Interviewer: What surface of the target does this binder cover? The target is the DUF2384 domain-containing protein from Bacteria, and the binder is a 63-residue minibinder. The two sequences come first.

Target: MTSQAEKAAVLESYAAPADLPLTETGRVAALLGIEGEALSDVQLADRVGRGLPPEAASVLVDVLGRKNVVGPVIPEATLRRARNAGKPLSREMSERLYELVRVIDVLSRAYHGEREGIEAFLTNRHPLLENRTPLEVACSGAAGARAVLKLIRRAQAGIPV
Starting design: MSDPEKKLFRFFAKKLRKFKEDPSPEEEDKLEFFLQINPNPDMSPEARALAEEAQRAIEEARQ

Backbone model:
Amino acid sequence: MTSQAEKAAVLESYAAPADLPLTETGRVAALLGIEGEALSDVQLADRVGRGLPPEAASVLVDVLGRKNVVGPVIPEATLRRARNAGKPLSREMSERLYELVRVIDVLSRAYHGEREGIEAFLTNRHPLLENRTPLEVACSGAAGARAVLKLIRRAQAGIPV
Amino acid sequence: MSDPEKKLFRFFAKKLRKFKEDPSPEEEDKLEFFLQINPNPDMSPEARALAEEAQRAIEEARQ
């Protein structure tokens, strides 16, 4: 049983990096609320492709607040219908959540779980993203999410030439 | 300042204060990452001034 307190504890685990799952797949699964399974990369991809539960959006709401998620990331009607029917989200929506959580994983590792830094980056216009927010760019599709991740990786590696 | 800009500024000021109080490798890494990922001098004059102050503080700590 996953509660909001347990989801908050997952993000807080980033304060102690030695306690994190060693792989991106493990960390992303934990952030999505997929409990304690040792999923392979292919198994996680299959789980996302079959559809995530609407509760998988909870980490995004915790970091960004409802107004930045419900509407901009996932339509309210989509969320409501999935909850009421007890059905998973569409493949398209699930892949969007997966990509955003990959971004959150990398930012959380850099900020040791401090959600204010994650939110601040994702919600402010960025000149290297043509003055769009990283959240907006990451939601535009897989290529947008890759652009945001590339920006973060460059910053982690230090200075360009 | 817009609400997202205010939150960015507050987090920045917090990280700079934390680094000045505790210039540990962990706090330096967070402040430096912030500066690398948010190098936006067009945000506001206040944010730009903080960015310049943060750069100086990191340089001083490395001496």

Designer: It covers a patch where several target helices meet their connecting loops. The middle is greasy: L107, A110, Y111, F121, I152 and A155. Along one side runs an acidic stretch, E114, E116 and E119, with H112 close by. The binder's first two helices do most of the work. F11, F33, F34 and I37 supply hydrophobic bulk, while K7, K14, K15 and K30 pair with the target's acids. Everything here, structures and effects on binding alike, is a model's reasonable guess, not a measurement.

Interviewer: Give me a call on Q36->L with I37->V: keep, cut, or indifferent?

Designer: Cut; binding is predicted to worsen. Q36, on the binder's second helix, rests against the target's A155, and L36 extends that contact to G158 and P160. Next to it, I37 touches F121, I152 and A155. V37 keeps its backbone hydrogen bond to H126 but loses I152, perhaps because valine is smaller. The pair is tested together, so neither mutation can be blamed alone. The starting design remains the running best.

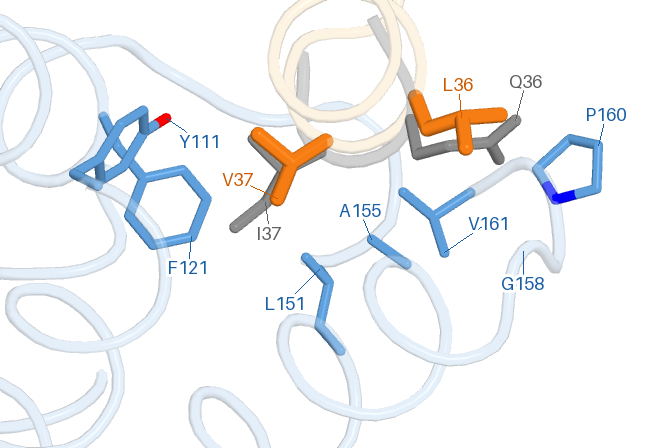
Q36->L and I37->V in close-up, old side chains gray, new ones orange, and target residues Y111, F121, L151, A155, G158, P160 and V161 blue. In every panel, a dashed line is a polar contact in that particular model; only those that persist from model to model count as bonds in the text.

Interviewer: What happens to binding in the E5->S, K7->Y, F33->L variant?

Designer: It likely goes down, and by a lot. On the first helix, E5 makes a backbone hydrogen bond to the target's N124, and K7 forms a salt bridge with E119. On the second, F33 fills the greasy center, touching L107, A110, Y111, I152, A155 and Q156. The model can't place the variant reliably, so its new contacts are unreadable. One plausible factor is that tyrosine lacks the positive charge K7 offers E119. The running best is unchanged.

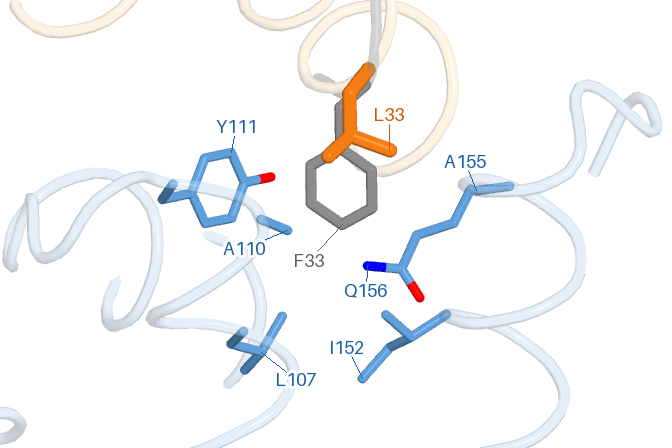
F33->L in close-up, with target residues L107, A110, Y111, I152, A155 and Q156.

Interviewer: I'm curious, and would appreciate your insight, about whether D3->E, P4->N and K30->M together leave the target bound more firmly than the running best does.

Designer: No, far less firmly, by prediction. D3 and P4 sit at the start of the first helix: D3 pairs with the target's K67, and P4 lies against T123 with a backbone hydrogen bond to N124. K30, on the second helix, touches Y111 and H112 and forms a salt bridge with E114. The variant has no trustworthy modelled interface. Methionine is uncharged and cannot keep that salt bridge, which may contribute. None of the three is carried forward.

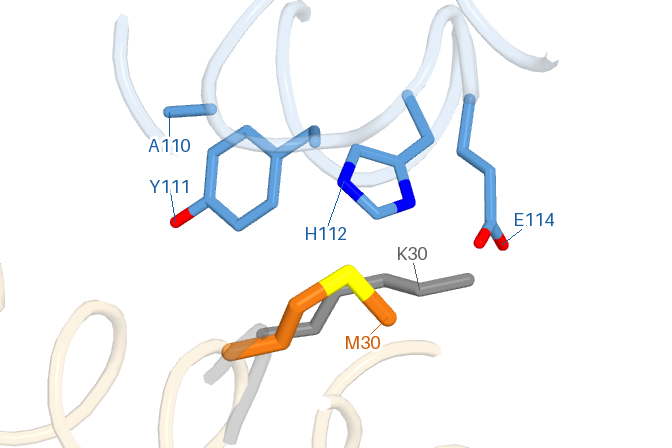
K30->M in close-up, with target residues A110, Y111, H112 and E114.

Interviewer: If you have time, could you check for me whether D3->K, F11->L and E26->L give the target a stronger partner than the running best?

Designer: No, a weaker one is expected. K3 loses the pairing with the target's K67, where two positive charges would now repel. F11, midway along the first helix, covers Y111, E114, E116 and G117; L11 keeps only E116. L26 still meets H112, as E26 does. I37 gains L151, but P4, L8 and F33 each drop a contact. Leucine's smaller, non-aromatic side chain may explain the shrinkage at 11, though the three mutations can't be separated. The running best stays put.

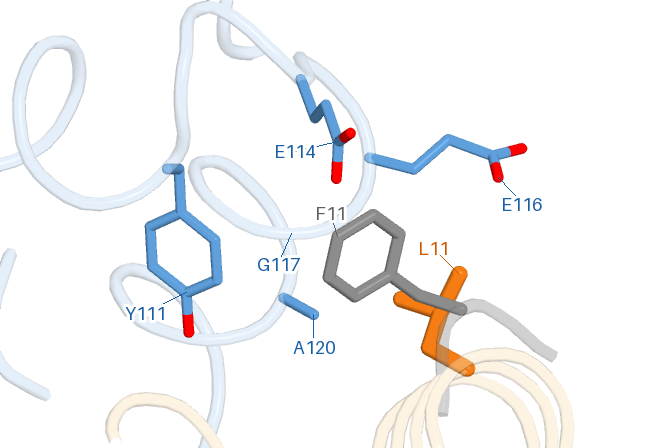
F11->L in close-up, with target residues Y111, E114, E116, G117 and A120.

Interviewer: Does P4->N with P39->A improve complementarity at the interface with the target?

Designer: Yes, binding is predicted to improve. N4 keeps P4's contact with the target's T123 and its backbone hydrogen bond to N124, and its side chain adds a hydrogen bond to the backbone of T123. A polar asparagine side chain can do that; proline's cannot. In the loop after the second helix, A39 gives up H126 and only brushes P127. Nearby, N38 gains a hydrogen bond to Y111 and P41 reaches P127, while F33 loses L107. The credit belongs to the pair. N4 and A39 both enter the running best.

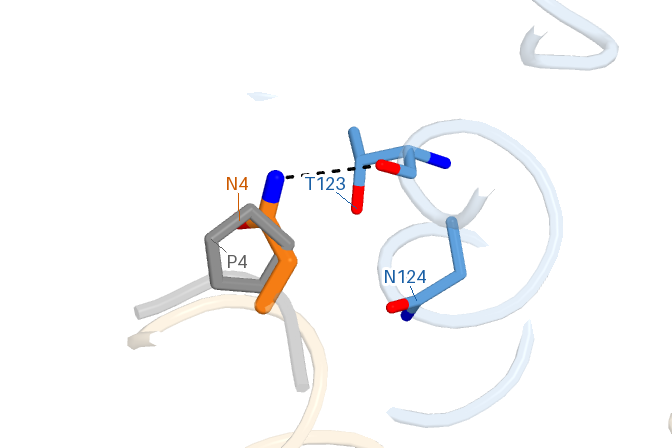
P4->N in close-up, with target residues T123 and N124.

Interviewer: Give me a call on F11->L with F34->L: keep, cut, or indifferent?

Designer: Cut; binding is predicted to worsen sharply. L11 again holds only E116 out of F11's four target contacts. L34, on the second helix, still touches Y111 as F34 does. K30 picks up a salt bridge with E114, but E5 loses its backbone hydrogen bond to N124, L8 loses A120, and K15 loses its packing against E114. Two aromatic rings are swapped for smaller side chains, a likely cost beside Y111. The running best keeps both phenylalanines.

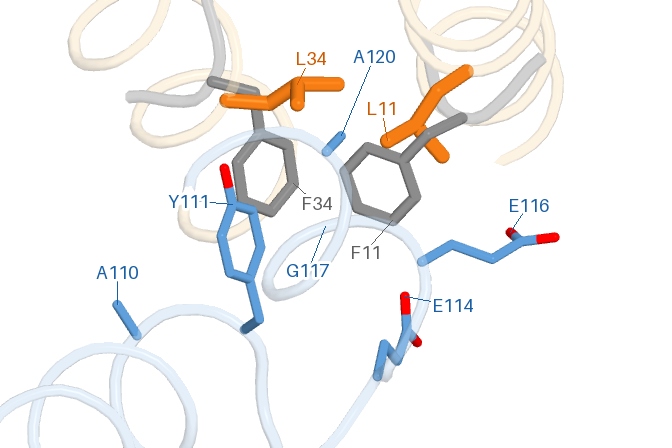
F11->L and F34->L in close-up, with target residues A110, Y111, E114, E116, G117 and A120.

Interviewer: What happens to binding in the K30->M, A39->P variant?

Designer: It likely goes down, again by a lot. In this model of the running best, K30 touches only H112; M30 touches H112 and Y111. P39 restores the original loop residue and lightly meets H126 and P127. Elsewhere, K15's packing on E114 and N38's hydrogen bond to Y111 disappear. Those contacts don't account for so large a drop. Losing a positive charge near the acidic E114 may be part of it. K30 and A39 stay.

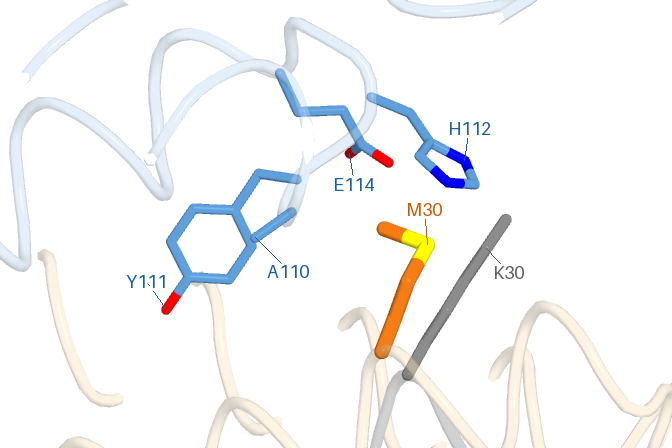
K30->M in close-up, with target residues A110, Y111, H112 and E114.

Interviewer: I'm curious, and would appreciate your insight, about whether E5->R with F34->Y leaves the target bound more firmly than the running best does.

Designer: No, less firmly, according to the prediction. The mutated positions look almost untouched: R5 keeps the backbone hydrogen bond to the target's N124, and Y34 still lies against Y111. The visible losses are at their neighbors, where K15 no longer packs against E114 and N38 no longer hydrogen-bonds to Y111. The direct contacts don't explain the result, and the pair doesn't show which mutation matters. The running best is unchanged.

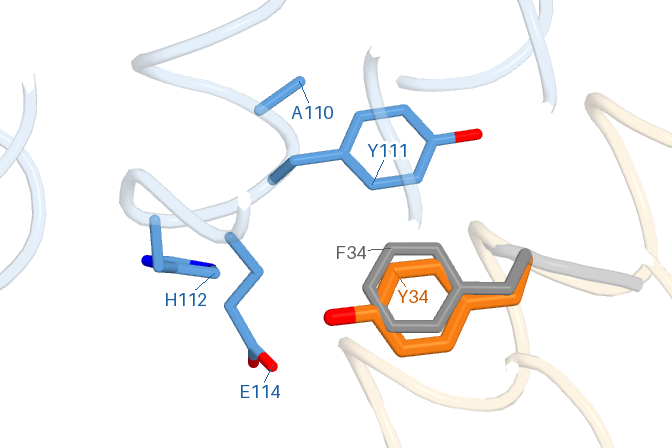
F34->Y in close-up, with target residues A110, Y111, H112 and E114.

Interviewer: If you have time, could you check for me whether E5->N, F34->V and I37->V give the target a stronger partner than the running best?

Designer: No, a much weaker one is expected. Before the change, E5 holds N124 through its backbone, F34 sits on Y111, and I37 touches F121, I152 and A155 while its backbone bonds to H126. Afterward the model is too uncertain to say what replaces any of this. Valine at 34 removes the aromatic ring facing Y111, which may hurt, but three mutations arrive together. None is kept.

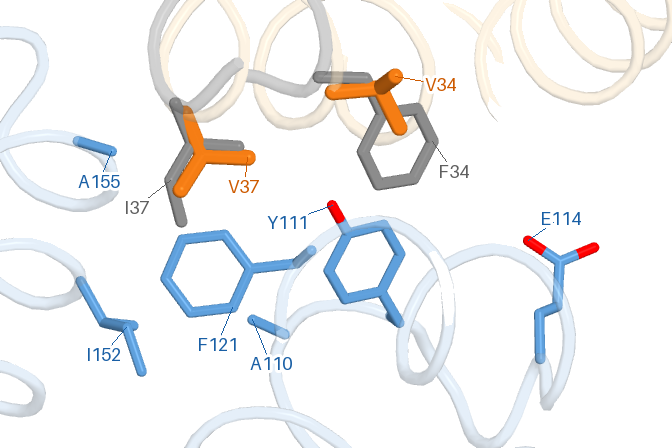
F34->V and I37->V in close-up, with target residues A110, Y111, E114, F121, I152 and A155.

Interviewer: Does the combination F11->L, K14->Q and F33->Y improve complementarity at the interface with the target?

Designer: No, binding is predicted to worsen greatly. F11 covers Y111 and its acidic neighbors, K14 forms a salt bridge with E114, and F33 touches A110, Y111, A155 and Q156. The variant yields no dependable arrangement to compare with that. Glutamine is neutral, so the charge pairing with E114 must go, a plausible part of the loss. The running best keeps F11, K14 and F33.

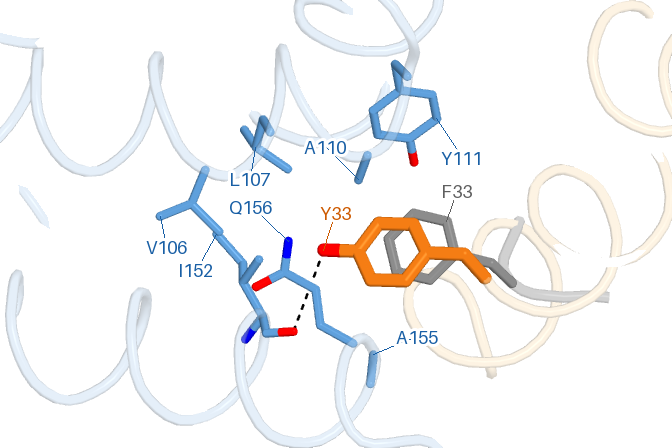
F33->Y in close-up, with target residues V106, L107, A110, Y111, I152, A155 and Q156.

Interviewer: Give me a call on N4->Q, F11->R and N38->Y: keep, cut, or indifferent?

Designer: Cut; binding is predicted to worsen by a wide margin. N4 bonds to the backbone of the target's T123, F11 spreads over Y111, E114, E116 and G117, and N38 hydrogen-bonds to Y111. No reliable placement emerges for their replacements. Arginine could attract the nearby acids, but it gives up the aromatic ring beside Y111, perhaps a poor trade. The three effects remain tangled, and the running best stands.

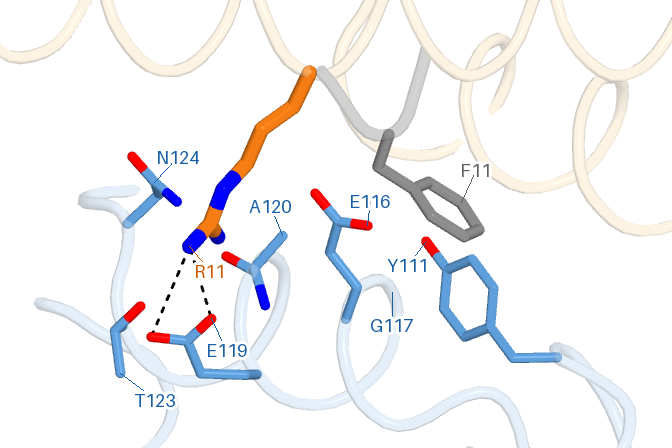
F11->R in close-up, with target residues Y111, E116, G117, E119, A120, T123 and N124.

Interviewer: What happens to binding in the L8->A, F11->Y variant?

Designer: It likely goes down. A8 still reaches the target's A120, and Y11 keeps Y111, E116 and G117 while hydrogen-bonding to E114. K30 even gains Y111 and a salt bridge with E114. Against that, the binder's E27 comes near E114, like charge to like, and contacts from K15, N38 and P41 vanish. Alanine also offers less hydrophobic surface than leucine, a possible cost. The mutations aren't separated, and neither is carried forward.

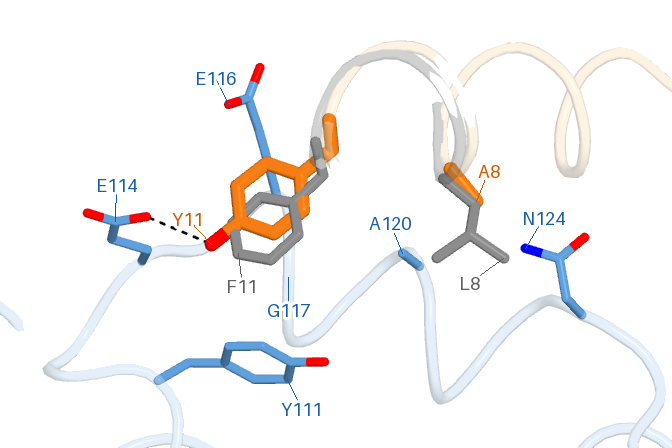
L8->A and F11->Y in close-up, with target residues Y111, E114, E116, G117, A120 and N124.

Interviewer: I'm curious, and would appreciate your insight, about whether K15->L with Q36->L leaves the target bound more firmly than the running best does.

Designer: Yes, more firmly, by prediction. L15 gives up K15's salt bridge with E114 and only skims Y111 and E114, but K18 now pairs with E114. Q36 has just glancing contact with A155, G158 and V161; L36 settles against A155. E26 gains H112 and K30 gains Y111, though N38 loses its hydrogen bond to Y111. A hydrophobic leucine plausibly suits A155 better than a polar glutamine. The gain still belongs to the pair. L15 and L36 join N4 and A39 in the running best.

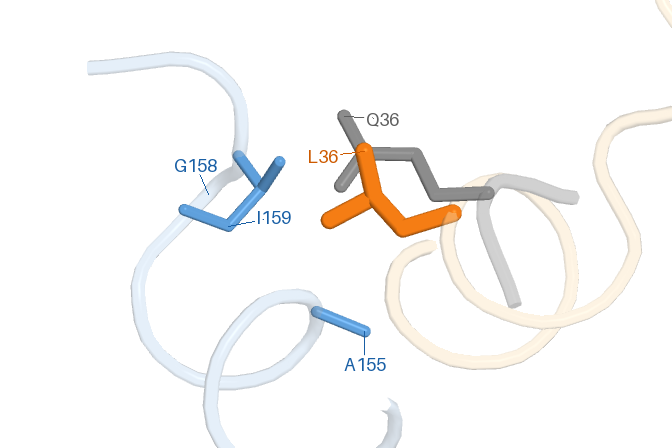
Q36->L in close-up, with target residues A155, G158 and I159.

Interviewer: If you have time, could you check for me whether K14->N with F33->M gives the target a stronger partner than the running best?

Designer: No, a far weaker one is expected. K14 forms salt bridges with both E114 and E116; N14 has no lasting contact with the target. M33 keeps A110, Y111, A155 and Q156 but loses L107 and I152. I37 also trades I152 for Y111. Asparagine's missing charge probably matters beside two acids, though M33 may share the blame. The running best keeps K14 and F33.

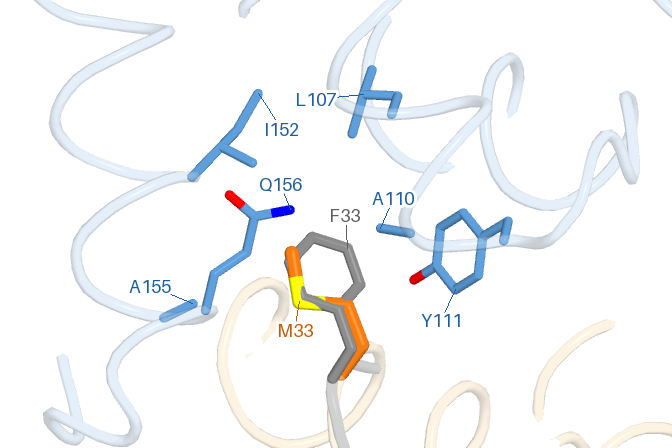
F33->M in close-up, with target residues L107, A110, Y111, I152, A155 and Q156.

Interviewer: Does K14->M with N38->S improve complementarity at the interface with the target?

Designer: No, binding is predicted to worsen. M14 merely skirts E114, with neither of K14's salt bridges. N38 has light contact with Y111 and F121, and S38 has none that lasts. L36 gains a backbone-to-backbone hydrogen bond with V161, which I37 also touches, yet the prediction still falls. An uncharged methionine can't answer the target's acids as lysine does, a likely factor. Both mutations are dropped.

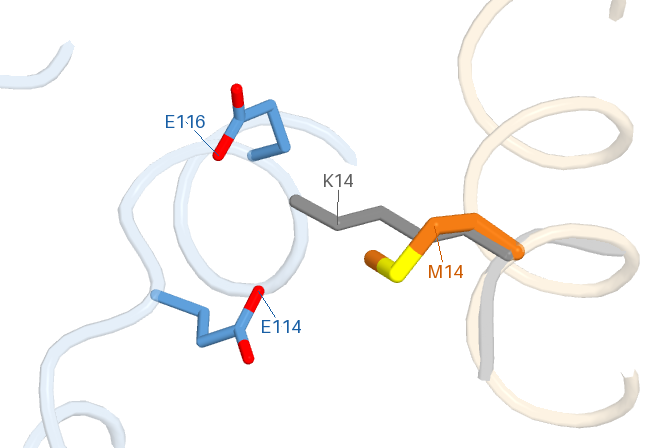
K14->M in close-up, with target residues E114 and E116.

Interviewer: Give me a call on K14->N with K30->W: keep, cut, or indifferent?

Designer: Cut; binding is predicted to worsen severely. K14 pairs with E114 and E116, while K30 pairs with E114 and also lies against Y111 and H112. The model gives no firm picture of N14 or W30. Tryptophan is aromatic and large, but it carries no positive charge, so two lysines facing the acidic stretch are lost at once. That probably hurts. The running best retains both.

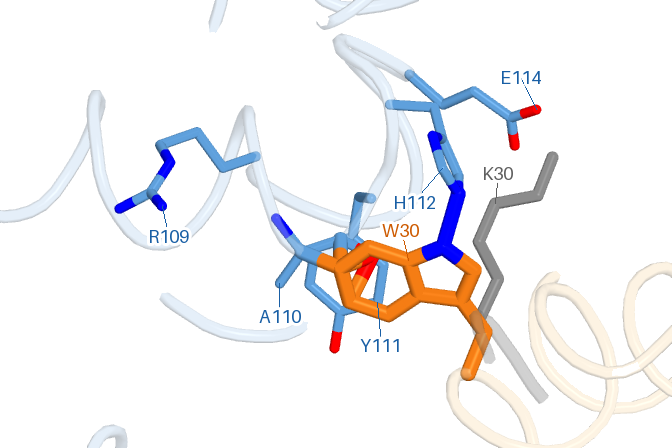
K30->W in close-up, with target residues R109, A110, Y111, H112 and E114.

Interviewer: What happens to binding in the E26->Q, K30->A, F33->M variant?

Designer: It likely goes down, and steeply. Q26 hardly meets H112, which E26 packs against. A30 loses the salt bridge with E114 and only grazes A110 and Y111. M33 retains just A110 and Q156 of F33's six target contacts, and I37 loses L151. Alanine is too small and uncharged to replace lysine, a reasonable partial explanation. With three changes at once, no single one can be blamed. The running best holds.

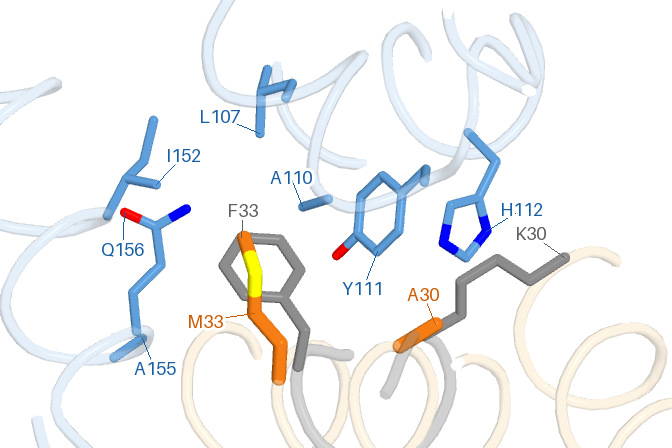
K30->A and F33->M in close-up, with target residues L107, A110, Y111, H112, I152, A155 and Q156.

Interviewer: I'm curious, and would appreciate your insight, about whether D29->R, I37->V and A51->F together leave the target bound more firmly than the running best does.

Designer: Yes, more firmly, by prediction. V37 loses L151 but keeps F121, I152, A155 and the backbone hydrogen bond to H126. In the earlier Q36->L, I37->V variant, it loses I152. R29 makes slight contact with I159, where D29 has none, and F51, on the third helix, doesn't touch the target. K14 loses E116 and K30 loses H112, so the contacts don't explain the improvement. All three mutations enter the running best as a set.

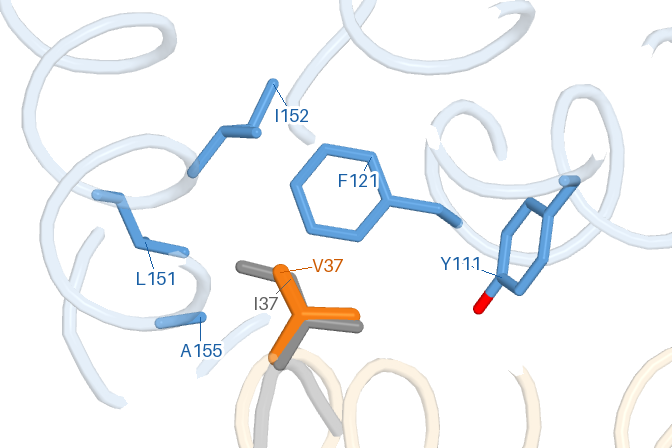
I37->V in close-up, with target residues Y111, F121, L151, I152 and A155.

Interviewer: If you have time, could you check for me whether D3->E, S24->T and E32->A give the target a stronger partner than the running best?

Designer: No, an equivalent one is expected. In the running best, D3 and S24 have no lasting target contact, and neither do E3 and T24. E32, on the second helix, rests against I159, and A32 does too. With the contacts preserved, a flat prediction is unsurprising. The three mutations are not carried forward.

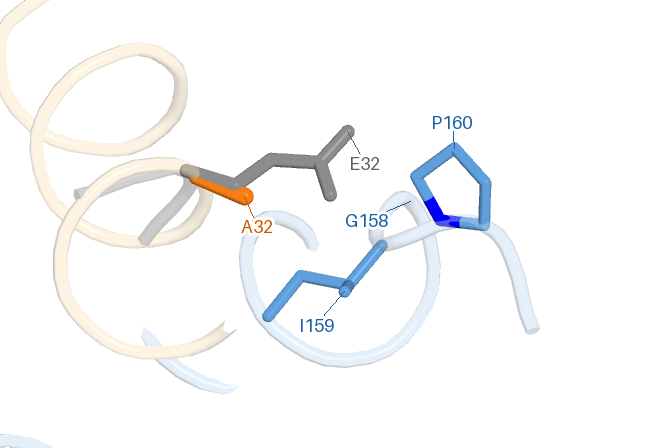
E32->A in close-up, with target residues G158, I159 and P160.

Interviewer: Which design is the overall best, then?

Designer: The one carrying P4->N, K15->L, D29->R, Q36->L, I37->V, P39->A and A51->F. It is predicted to bind far better than the starting design, with a confidently modelled interface.

Final design: MSDNEKKLFRFFAKLLRKFKEDPSPEEERKLEFFLLVNANPDMSPEARALFEEAQRAIEEARQ

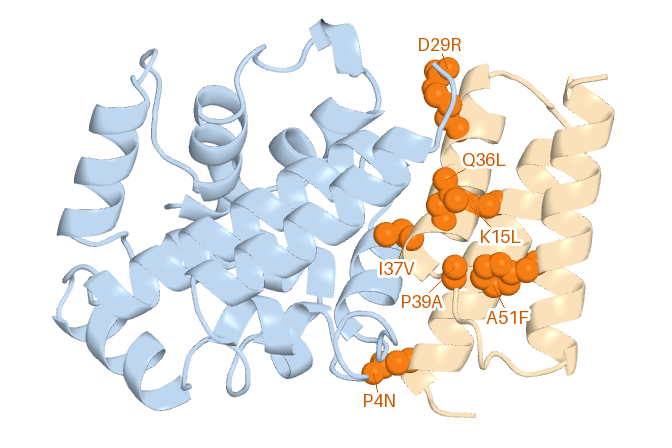
The whole final complex, target pale blue and binder pale orange, with side chains that differ from the start as orange spheres.

Interviewer: What does this target want from a binder?

Designer: The predictions favor aromatic bulk over the greasy center and positive charge along the acidic stretch. Phenylalanine is the best choice tried at 11, 33 and 34. Every variant that replaces one is predicted to be worse, even with tyrosine, though always alongside other mutations. Lysine at 14 and 30 faces E114, and every variant that removes either charge falls too. K7 probably plays a similar role with E119, on thinner evidence. K15 is different: leucine is tolerated there, at least alongside Q36->L.

At the edges, N4 suits T123 and N124, and L36 suits A155, G158 and I159. Position 37 wants a modest hydrophobic side chain, but valine's value depends on its companions: it appears in two losing variants and one winner. L8 looks worth keeping, while positions 3, 24 and 32 tolerate the mild changes tried together.

What to avoid is shrinking the central phenylalanines, neutralizing K14 or K30, or setting a positive charge at position 3 near K67. Most mutations arrive in groups, so these are leanings of the predictions, not proven rules.